An arginine on one strand of the target, a winged helix DNA-binding protein from Methanobrevibacter, lay close to both an acidic and a basic side chain of the starting antibody Fv. All structures and effects described here were predicted computationally, and none was tested by experiment.

Target sequence: MKDSEKIIIEFIKLSKNREKIFKALDGETLKPTDISKKTNIHSNNVSRILSQLREKDLVRLLNPETKRGRLYELTDYGKEILDLMNS

Starting Fv: VH: EVQLVESGGGLVKPGGSLRLSCAASGFTFSDYGMHWVRQTPEKRLEWVATILKVVGKTYFPDSVKGRFTISRDNAKNSLYLQMNSLRAEDTAVYYCARDGEEYGGQIIDVMAVWGQGTTVTVSS VL: DIVMTQTPLSLSVTPGQPASISCKSSQRGPKKYSYLKLNWYLQKPGQSPQLLIYYLSNRASGVPDRFSGSGSGTDFTLKISRVEAEDVGVYYCMQDFQSPRTFGGGTKVEIK

In silico complex, binder last:
């Protein structure tokens, strides 16, 4: 495992809420409200953590021009990192 | 300036082999997934191969699986396509392609930057 | 494999007039939002394909706002509100709902 991959995995695991949200997107395309329901994390924290994951290219926003009903999913990079975390 | 330059195309007989190269410049090559797409003489576009950036996972359609291999050398900023057991239907212009970025530099998993192509002709 | 069917096969447009290109998939993607992974490419004469629209409706960098994409289910549309001479070429849709990625057969756009 490369050092850069170890660093990003540690970033994800450093916050229990971040790890929950990241794993909740495995194989899923979800709105922030769906993520909040699935993880029991408040919507304000969900939005903040999605922004953090997006900045690291782990998560993408499929419909950025939409103000309501924004849809998030793992990037290909995010999926690869999740696979490394599970191995 | 982002550039992708394919090379290695040519005339080959059915059953033969050919190796294509794609030289990349103007970006951090190791940060992107890379792809090969071909365009047939009838102008149909066909996805041929993908190699991911982490672990280097590879994906192929059934039409080339087992005959084609995709690889990358991040130290040389180069992408390769090894084509074996070539058939007449493999005749095409072969493009290498890189994943794109949206405004703000975030990577999109969409083939956005294409080279100029290299021509492969499989004929007796 | 998902077959993408484009109509029309070609169109000839007076400059300044609108154009509309249809792309239909042979089946839905496996998930509710799979249809968002529909992309459009333009291949101008003598050039390689260029990304025009990604994730259904997002314009690629440098693409003018006269281009718009839409659709749902299996039915997708690219609209050009006012065709210009630089818009000539072959337009391809491409689905990434389900592997393998597949392209439509193309729609040639010409100026009358």
């Amino acid at each position: 495992m490369k050092d850069s991959e170890k660093i990003i995995i540690e970033f994800i695991k450093l916050s229990k809420n971040r790890e929950k949200i990241f794993k909740a997107l495995d194989g899923e395309t979800l709105k922030p409200t769906d993520i909040s329901k699935k993880t029991n994390i408040h919507s304000n924290n969900v939005s903040r953590i999605l922004s953090q994951l997006r900045e690291k290219d782990l998560v993408r926003l499929l419909n950025p021009e939409t103000k309501r009903g924004r849809l998030y999913e793992l990037t290909d990079y995010g999926k690869e990192i999740l696979d490394l975390m599970n191995s | 300036e982002v550039q992708l330059v394919e090379s290695g195309g040519g005339l080959v007989k059915p059953g033969g082999s050919l190796r294509l190269s794609c030289a990349a410049s103007g970006f951090t090559f190791s940060d992107y997934g890379m792809h090969w797409v071909r365009q047939t003489p009838e102008k149909r576009l066909e996805w041929v191969a993908t190699i991911l950036k982490v672990v280097g996972k590879t994906y192929f359609p059934d039409s080339v699986k087992g005959r084609f291999t995709i690889s990358r050398d991040n130290a040389k900023n180069s992408l390769y396509l090894q084509m074996n057991s070539l058939r007449a239907e493999d005749t095409a212009v072969y493009y290498c392609a890189r994943d794109g970025e949206e405004y703000g530099g975030q990577i999109i998993d969409v083939m956005a930057v294409w080279g100029q192509g290299t021509t492969v002709t499989v004929s007796s | 494999d998902i077959v993408m069917t484009q109509t029309p096969l070609s169109l000839s447009v007076t400059p300044g007039q609108p154009a509309s290109i249809s792309c239909k998939s042979s089946q839905r993607g496996p998930k509710k939002y799979s249809y968002l992974k529909l992309n459009w490419y333009l291949q101008k004469p003598g050039q390689s394909p260029q990304l025009l629209i990604y994730y259904l409706s997002n314009r690629a960098s440098g693409v003018p706002d006269r281009f718009s994409g839409s659709g749902s289910g299996t039915d997708f549309t690219l609209k050009i509100s006012r065709v210009e001479a630089e818009d000539v070429g072959v337009y391809y849709c491409m689905q990434d709902f389900q592997s393998p990625r597949t392209f439509g057969g193309g729609t040639k756009v010409e100026i009358k």

Binder residues are marked heavy or light and numbered sequentially along each chain. The arginine, target R60, formed a salt bridge with heavy D109 and lay near light K37, which paired with target E73. Heavy E102 and Q106 engaged target R54. Light Y33 rested against target T29 and L71, and light L36 and Y55 against target L62. Each variant was built on the best design so far, termed the template.

## Variant 1

Introducing heavy V54->I/light N58->D lowered the predicted affinity, and the template was retained. Neither original residue, in CDR-H2 and CDR-L2 respectively, touched the target consistently. The variant could not be placed reliably, so contacts did not explain the loss.

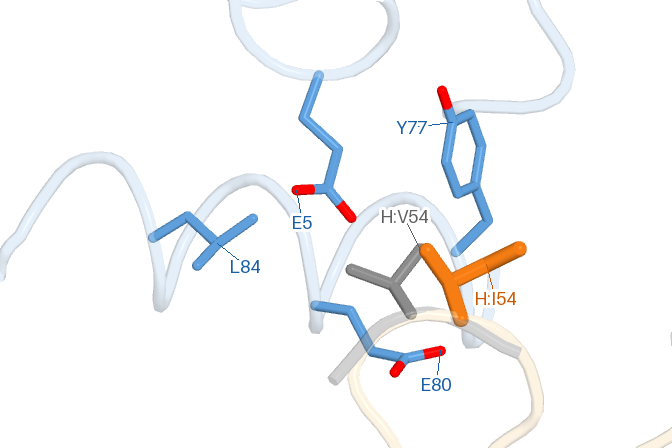
Heavy V54->I is shown with the old side chain gray, the new one orange, and target E5, Y77, E80 and L84 blue. Only one of the repeated predictions is pictured each time, with dashes for its possible hydrogen bonds; the text goes by what most predictions agree on, which may be fewer bonds.

## Variant 2

When heavy K53->W/V55->Y was made, modelled binding fell sharply, and both mutations were discarded. These CDR-H2 positions had lacked stable contacts, and the variant had no dependable pose. The loop may have been unable to accommodate such large aromatic rings.

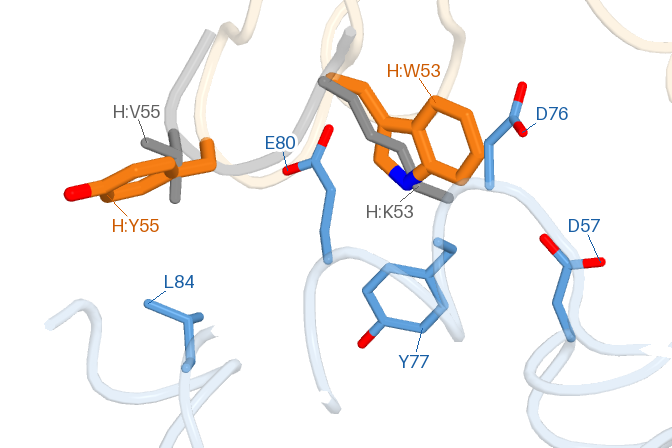
Heavy K53->W/V55->Y is shown beside target D57, D76, Y77, E80 and L84.

## Variant 3

Predicted binding by the light K31->Y/N58->Y variant trailed that of the template, which was kept. Neither position had made a lasting contact. In a shifted pose, light Y31 met target G27, while light Y58 lay along target L62 to E65 and hydrogen-bonded to the L62 backbone. These added contacts left the decline unexplained.

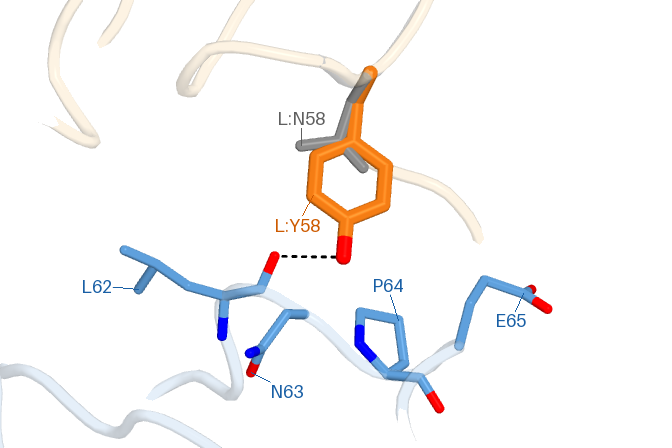
Light N58->Y is shown with target L62 to E65, the old binder overlaid on the new pose.

## Variant 4

Introducing heavy Y32->F/K57->R raised the computed affinity, giving a new template. Heavy position 32, in CDR-H1, remained without steady contact, whereas heavy R57 formed a salt bridge to target D83 that the lysine had lacked. The pose shifted, and the backbones of heavy K53 and V55 gained hydrogen bonds to target E80. Arginine's broad charged group may have helped seat CDR-H2, although its effect was not isolated.

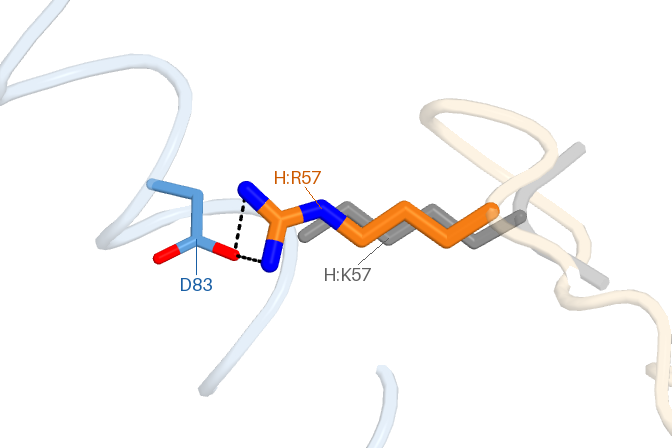
Heavy K57->R is shown with target D83.

## Variant 5

With heavy I107->A/light K37->R, predicted binding stayed about level, and the template stood. Heavy I107, in CDR-H3, had only grazed target D57, to which the alanine hydrogen-bonded through its backbone. Light R37 kept the salt bridge to target E73 but lost both the packing against L62 and the proximity to positively charged R60. Gains and losses may have cancelled.

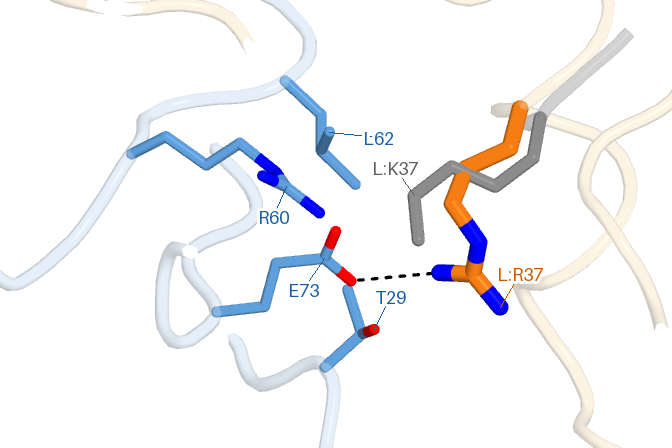
Light K37->R is shown among target T29, R60, L62 and E73.

## Variant 6

Modelled binding by the heavy Y103->L/I107->A variant resembled that of the template, which was retained. Unlike the tyrosine, heavy L103 packed against target R54 and E55, while heavy A107 had no stable contact. Heavy K53 gained a salt bridge to target D57, but the backbone hydrogen bonds from heavy K53, V54 and V55 to target E80 disappeared, suggesting an even trade.

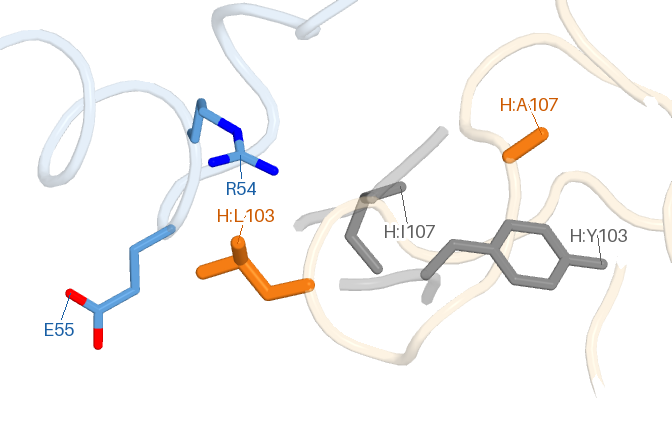
Heavy Y103->L/I107->A is shown with target R54 and E55, the old binder overlaid on the new pose.

## Variant 7

Introducing heavy K53->W/V54->H greatly lowered the predicted affinity, and the pair was dropped. Heavy K53 had packed against target Y77, and heavy V54 against target E5, Y77, E80 and L84, with both backbones bonded to E80. No reliable pose emerged, perhaps because the rings crowded this helical surface.

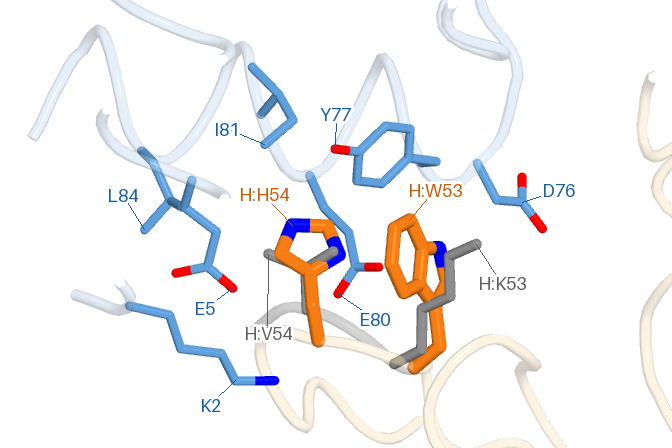
Heavy K53->W/V54->H is overlaid on the earlier pose near target E5, Y77, E80 and L84.

## Variant 8

When heavy K53->W/D99->H was made, computed binding dropped steeply, leaving the template unchanged. Histidine removed a CDR-H3 negative charge near target D76, in principle a relief, but the variant could not be positioned with confidence. Tryptophan at heavy 53, beside target Y77, was the common suspect with variants 2 and 7, though never tested alone.

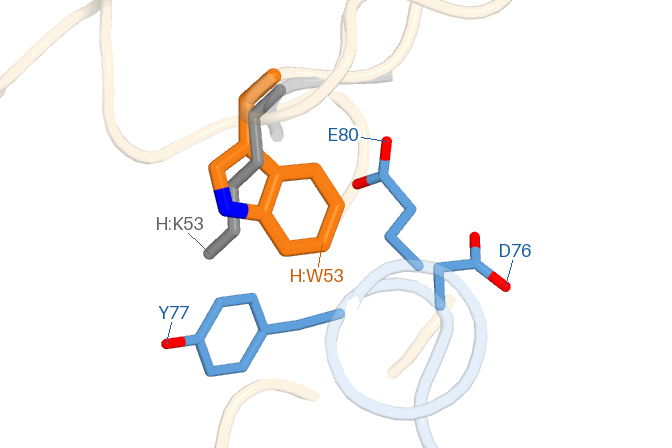
Heavy K53->W is overlaid on the earlier pose beside target D76, Y77 and E80.

## Variant 9

Predicted binding by the heavy V55->T/E102->T variant surpassed that of the template, and both mutations were carried forward. Heavy T55 kept the backbone bond to target E80, added a side-chain hydrogen bond to it, and packed there instead of against L84. Heavy K53 lost its backbone bond to that glutamate. Heavy E102 had by now no steady contact, nor did its replacement. A hydroxyl on a valine-sized side chain plausibly suited the carboxylate, but either mutation could have contributed.

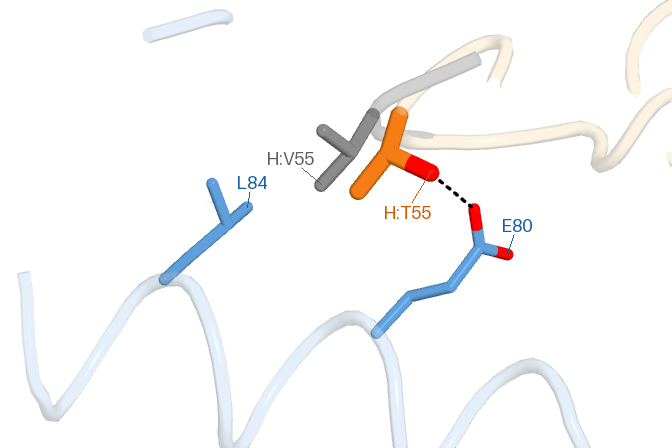
Heavy V55->T is shown with target E80 and L84.

## Variant 10

Introducing heavy V54->I/R57->K sharply reduced the expected affinity, and neither mutation was kept. The pose moved: heavy V54 had nestled against target E5, Y77 and E80, but isoleucine merely brushed E55, K56 and D57. The salt bridge from heavy 57 switched from target D83 to E80. Together with variants 1 and 7, this suggested little room beyond valine at heavy 54.

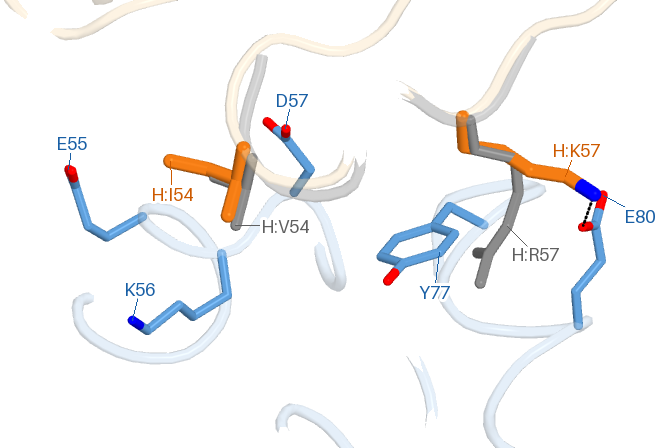
Heavy V54->I/R57->K is shown with target E55, K56, D57, Y77 and E80, the old binder overlaid on the new pose.

## Variant 11

With heavy I107->L/light Y55->K, modelled binding fell far below that of the template, which stood. Heavy I107 had scarcely reached target D57, whereas light Y55 had packed against target R60 and L62. No trustworthy pose was obtained, but replacing an aromatic ring with a positive charge beside an arginine was a likely liability.

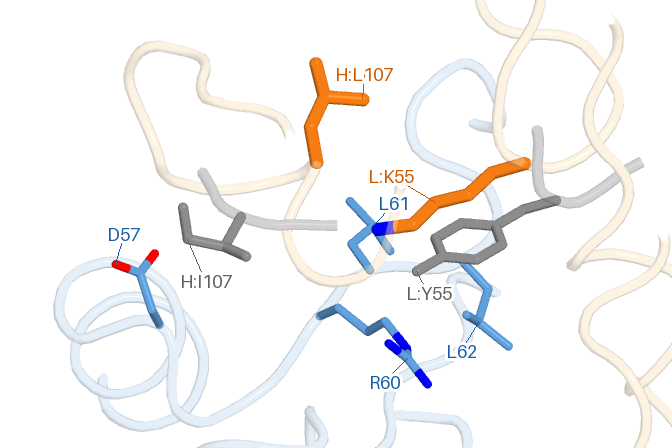
Heavy I107->L/light Y55->K is shown with target D57, R60, L61 and L62.

## Variant 12

Computed binding by the heavy Q106->K/I107->H variant trailed far behind, and the template was kept. Heavy Q106 had hydrogen-bonded to the backbone of target R54, but lysine only skimmed R54, E55 and D57. Heavy H107 packed against target D57, while light K37 lost contact with target L62. The missing bond and like charge near target R54 may have outweighed the new packing.

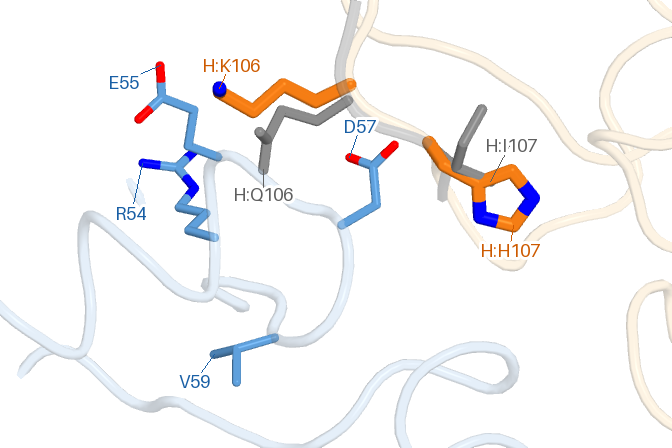
Heavy Q106->K/I107->H is shown with target R54, E55, D57 and V59.

## Variant 13

Introducing heavy R57->P/light N58->S lowered the predicted affinity, and the variant was set aside. Proline exchanged the salt bridge to target D83 for packing against Y77. Light N58 had bonded to the backbone of target L62 and touched P64, whereas the shorter serine only grazed E65. The pose shifted and CDR-H2 contacts were rearranged, possibly because these polar anchors were gone.

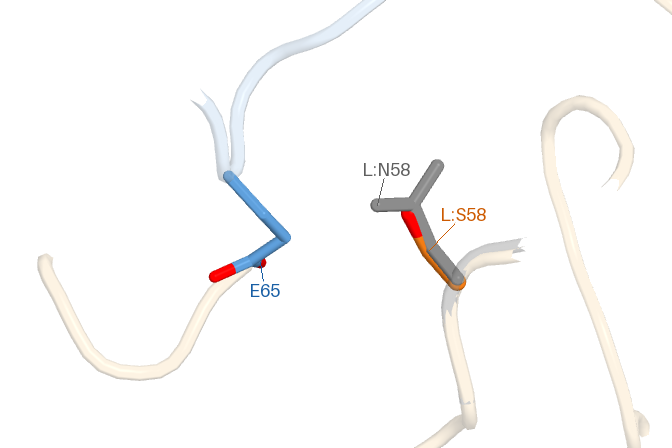
Light N58->S is shown with target E65, the old binder overlaid on the new pose.

## Variant 14

When heavy Y103->L/I107->S was made, predicted binding rose, and the variant became the template. Heavy 103 had no stable contact before or after. Heavy S107 replaced a glancing touch on target D57 with backbone and side-chain hydrogen bonds. Since the same leucine paired with alanine had brought no gain, the serine hydroxyl was the likelier cause, although that comparison used an earlier template.

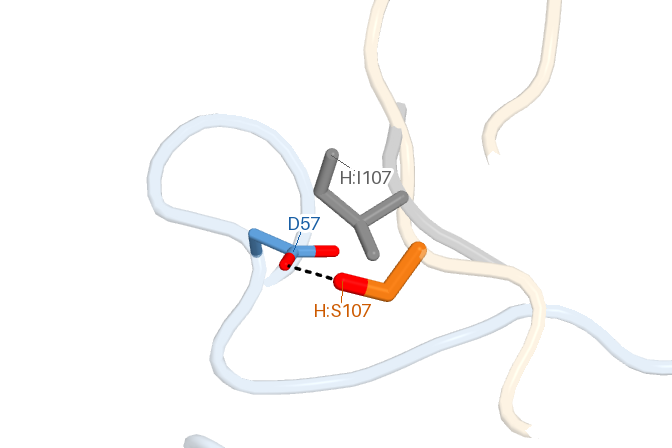
Heavy I107->S is shown with target D57.

## Variant 15

Modelled binding by the heavy T55->F/Q106->I variant fell well short of the template's, and the pair was rejected. In an altered pose, heavy F55 lay against target S4 and I8, giving up threonine's hydrogen bonds to E80, and heavy V54 left target E5. Heavy 106 made only marginal contacts before and after, so the large loss more plausibly arose in CDR-H2.

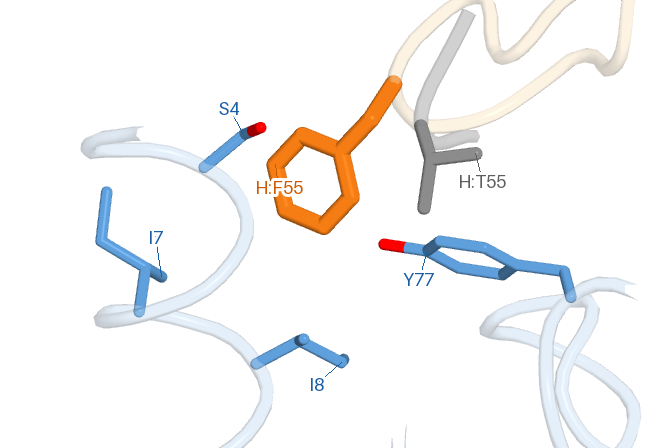
Heavy T55->F is shown with target S4, I7, I8 and Y77, the old binder overlaid on the new pose.

## The resulting interface

Variant 14 was the best design overall, with a confidently modelled interface and far better predicted binding than the start. It carried heavy Y32->F/V55->T/K57->R/E102->T/Y103->L/I107->S and an unchanged light chain.

Final Fv: VH: EVQLVESGGGLVKPGGSLRLSCAASGFTFSDFGMHWVRQTPEKRLEWVATILKVTGRTYFPDSVKGRFTISRDNAKNSLYLQMNSLRAEDTAVYYCARDGETLGGQSIDVMAVWGQGTTVTVSS VL: DIVMTQTPLSLSVTPGQPASISCKSSQRGPKKYSYLKLNWYLQKPGQSPQLLIYYLSNRASGVPDRFSGSGSGTDFTLKISRVEAEDVGVYYCMQDFQSPRTFGGGTKVEIK

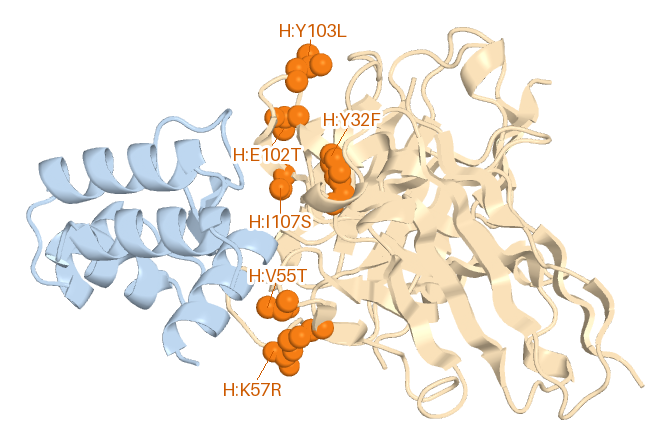
The final complex is shown with the target pale blue, the binder pale orange, and side chains differing from the start as orange spheres.

The predictions favored small hydroxyl side chains facing the target's carboxylates: heavy T55 at target E80 and heavy S107 at target D57. Beside them, compact heavy V54 fitted against target E5, Y77 and E80, with heavy K53 also on Y77. Arginine at heavy 57 appeared preferable, although its bridge to target D83 was not among the final contacts. Complementary charges persisted between heavy D109 and target R60, and between light K37 and target E73. Light Y33, L36 and Y55 supplied aromatic and aliphatic packing around target L71 and L62, and light N58 bonded to the latter's backbone.

With the caveat that mutations were always paired, the predictions disfavored added bulk at heavy 53 to 55, lysine at light 55 or heavy 106 near the target's arginines, and the tested replacements of light N58.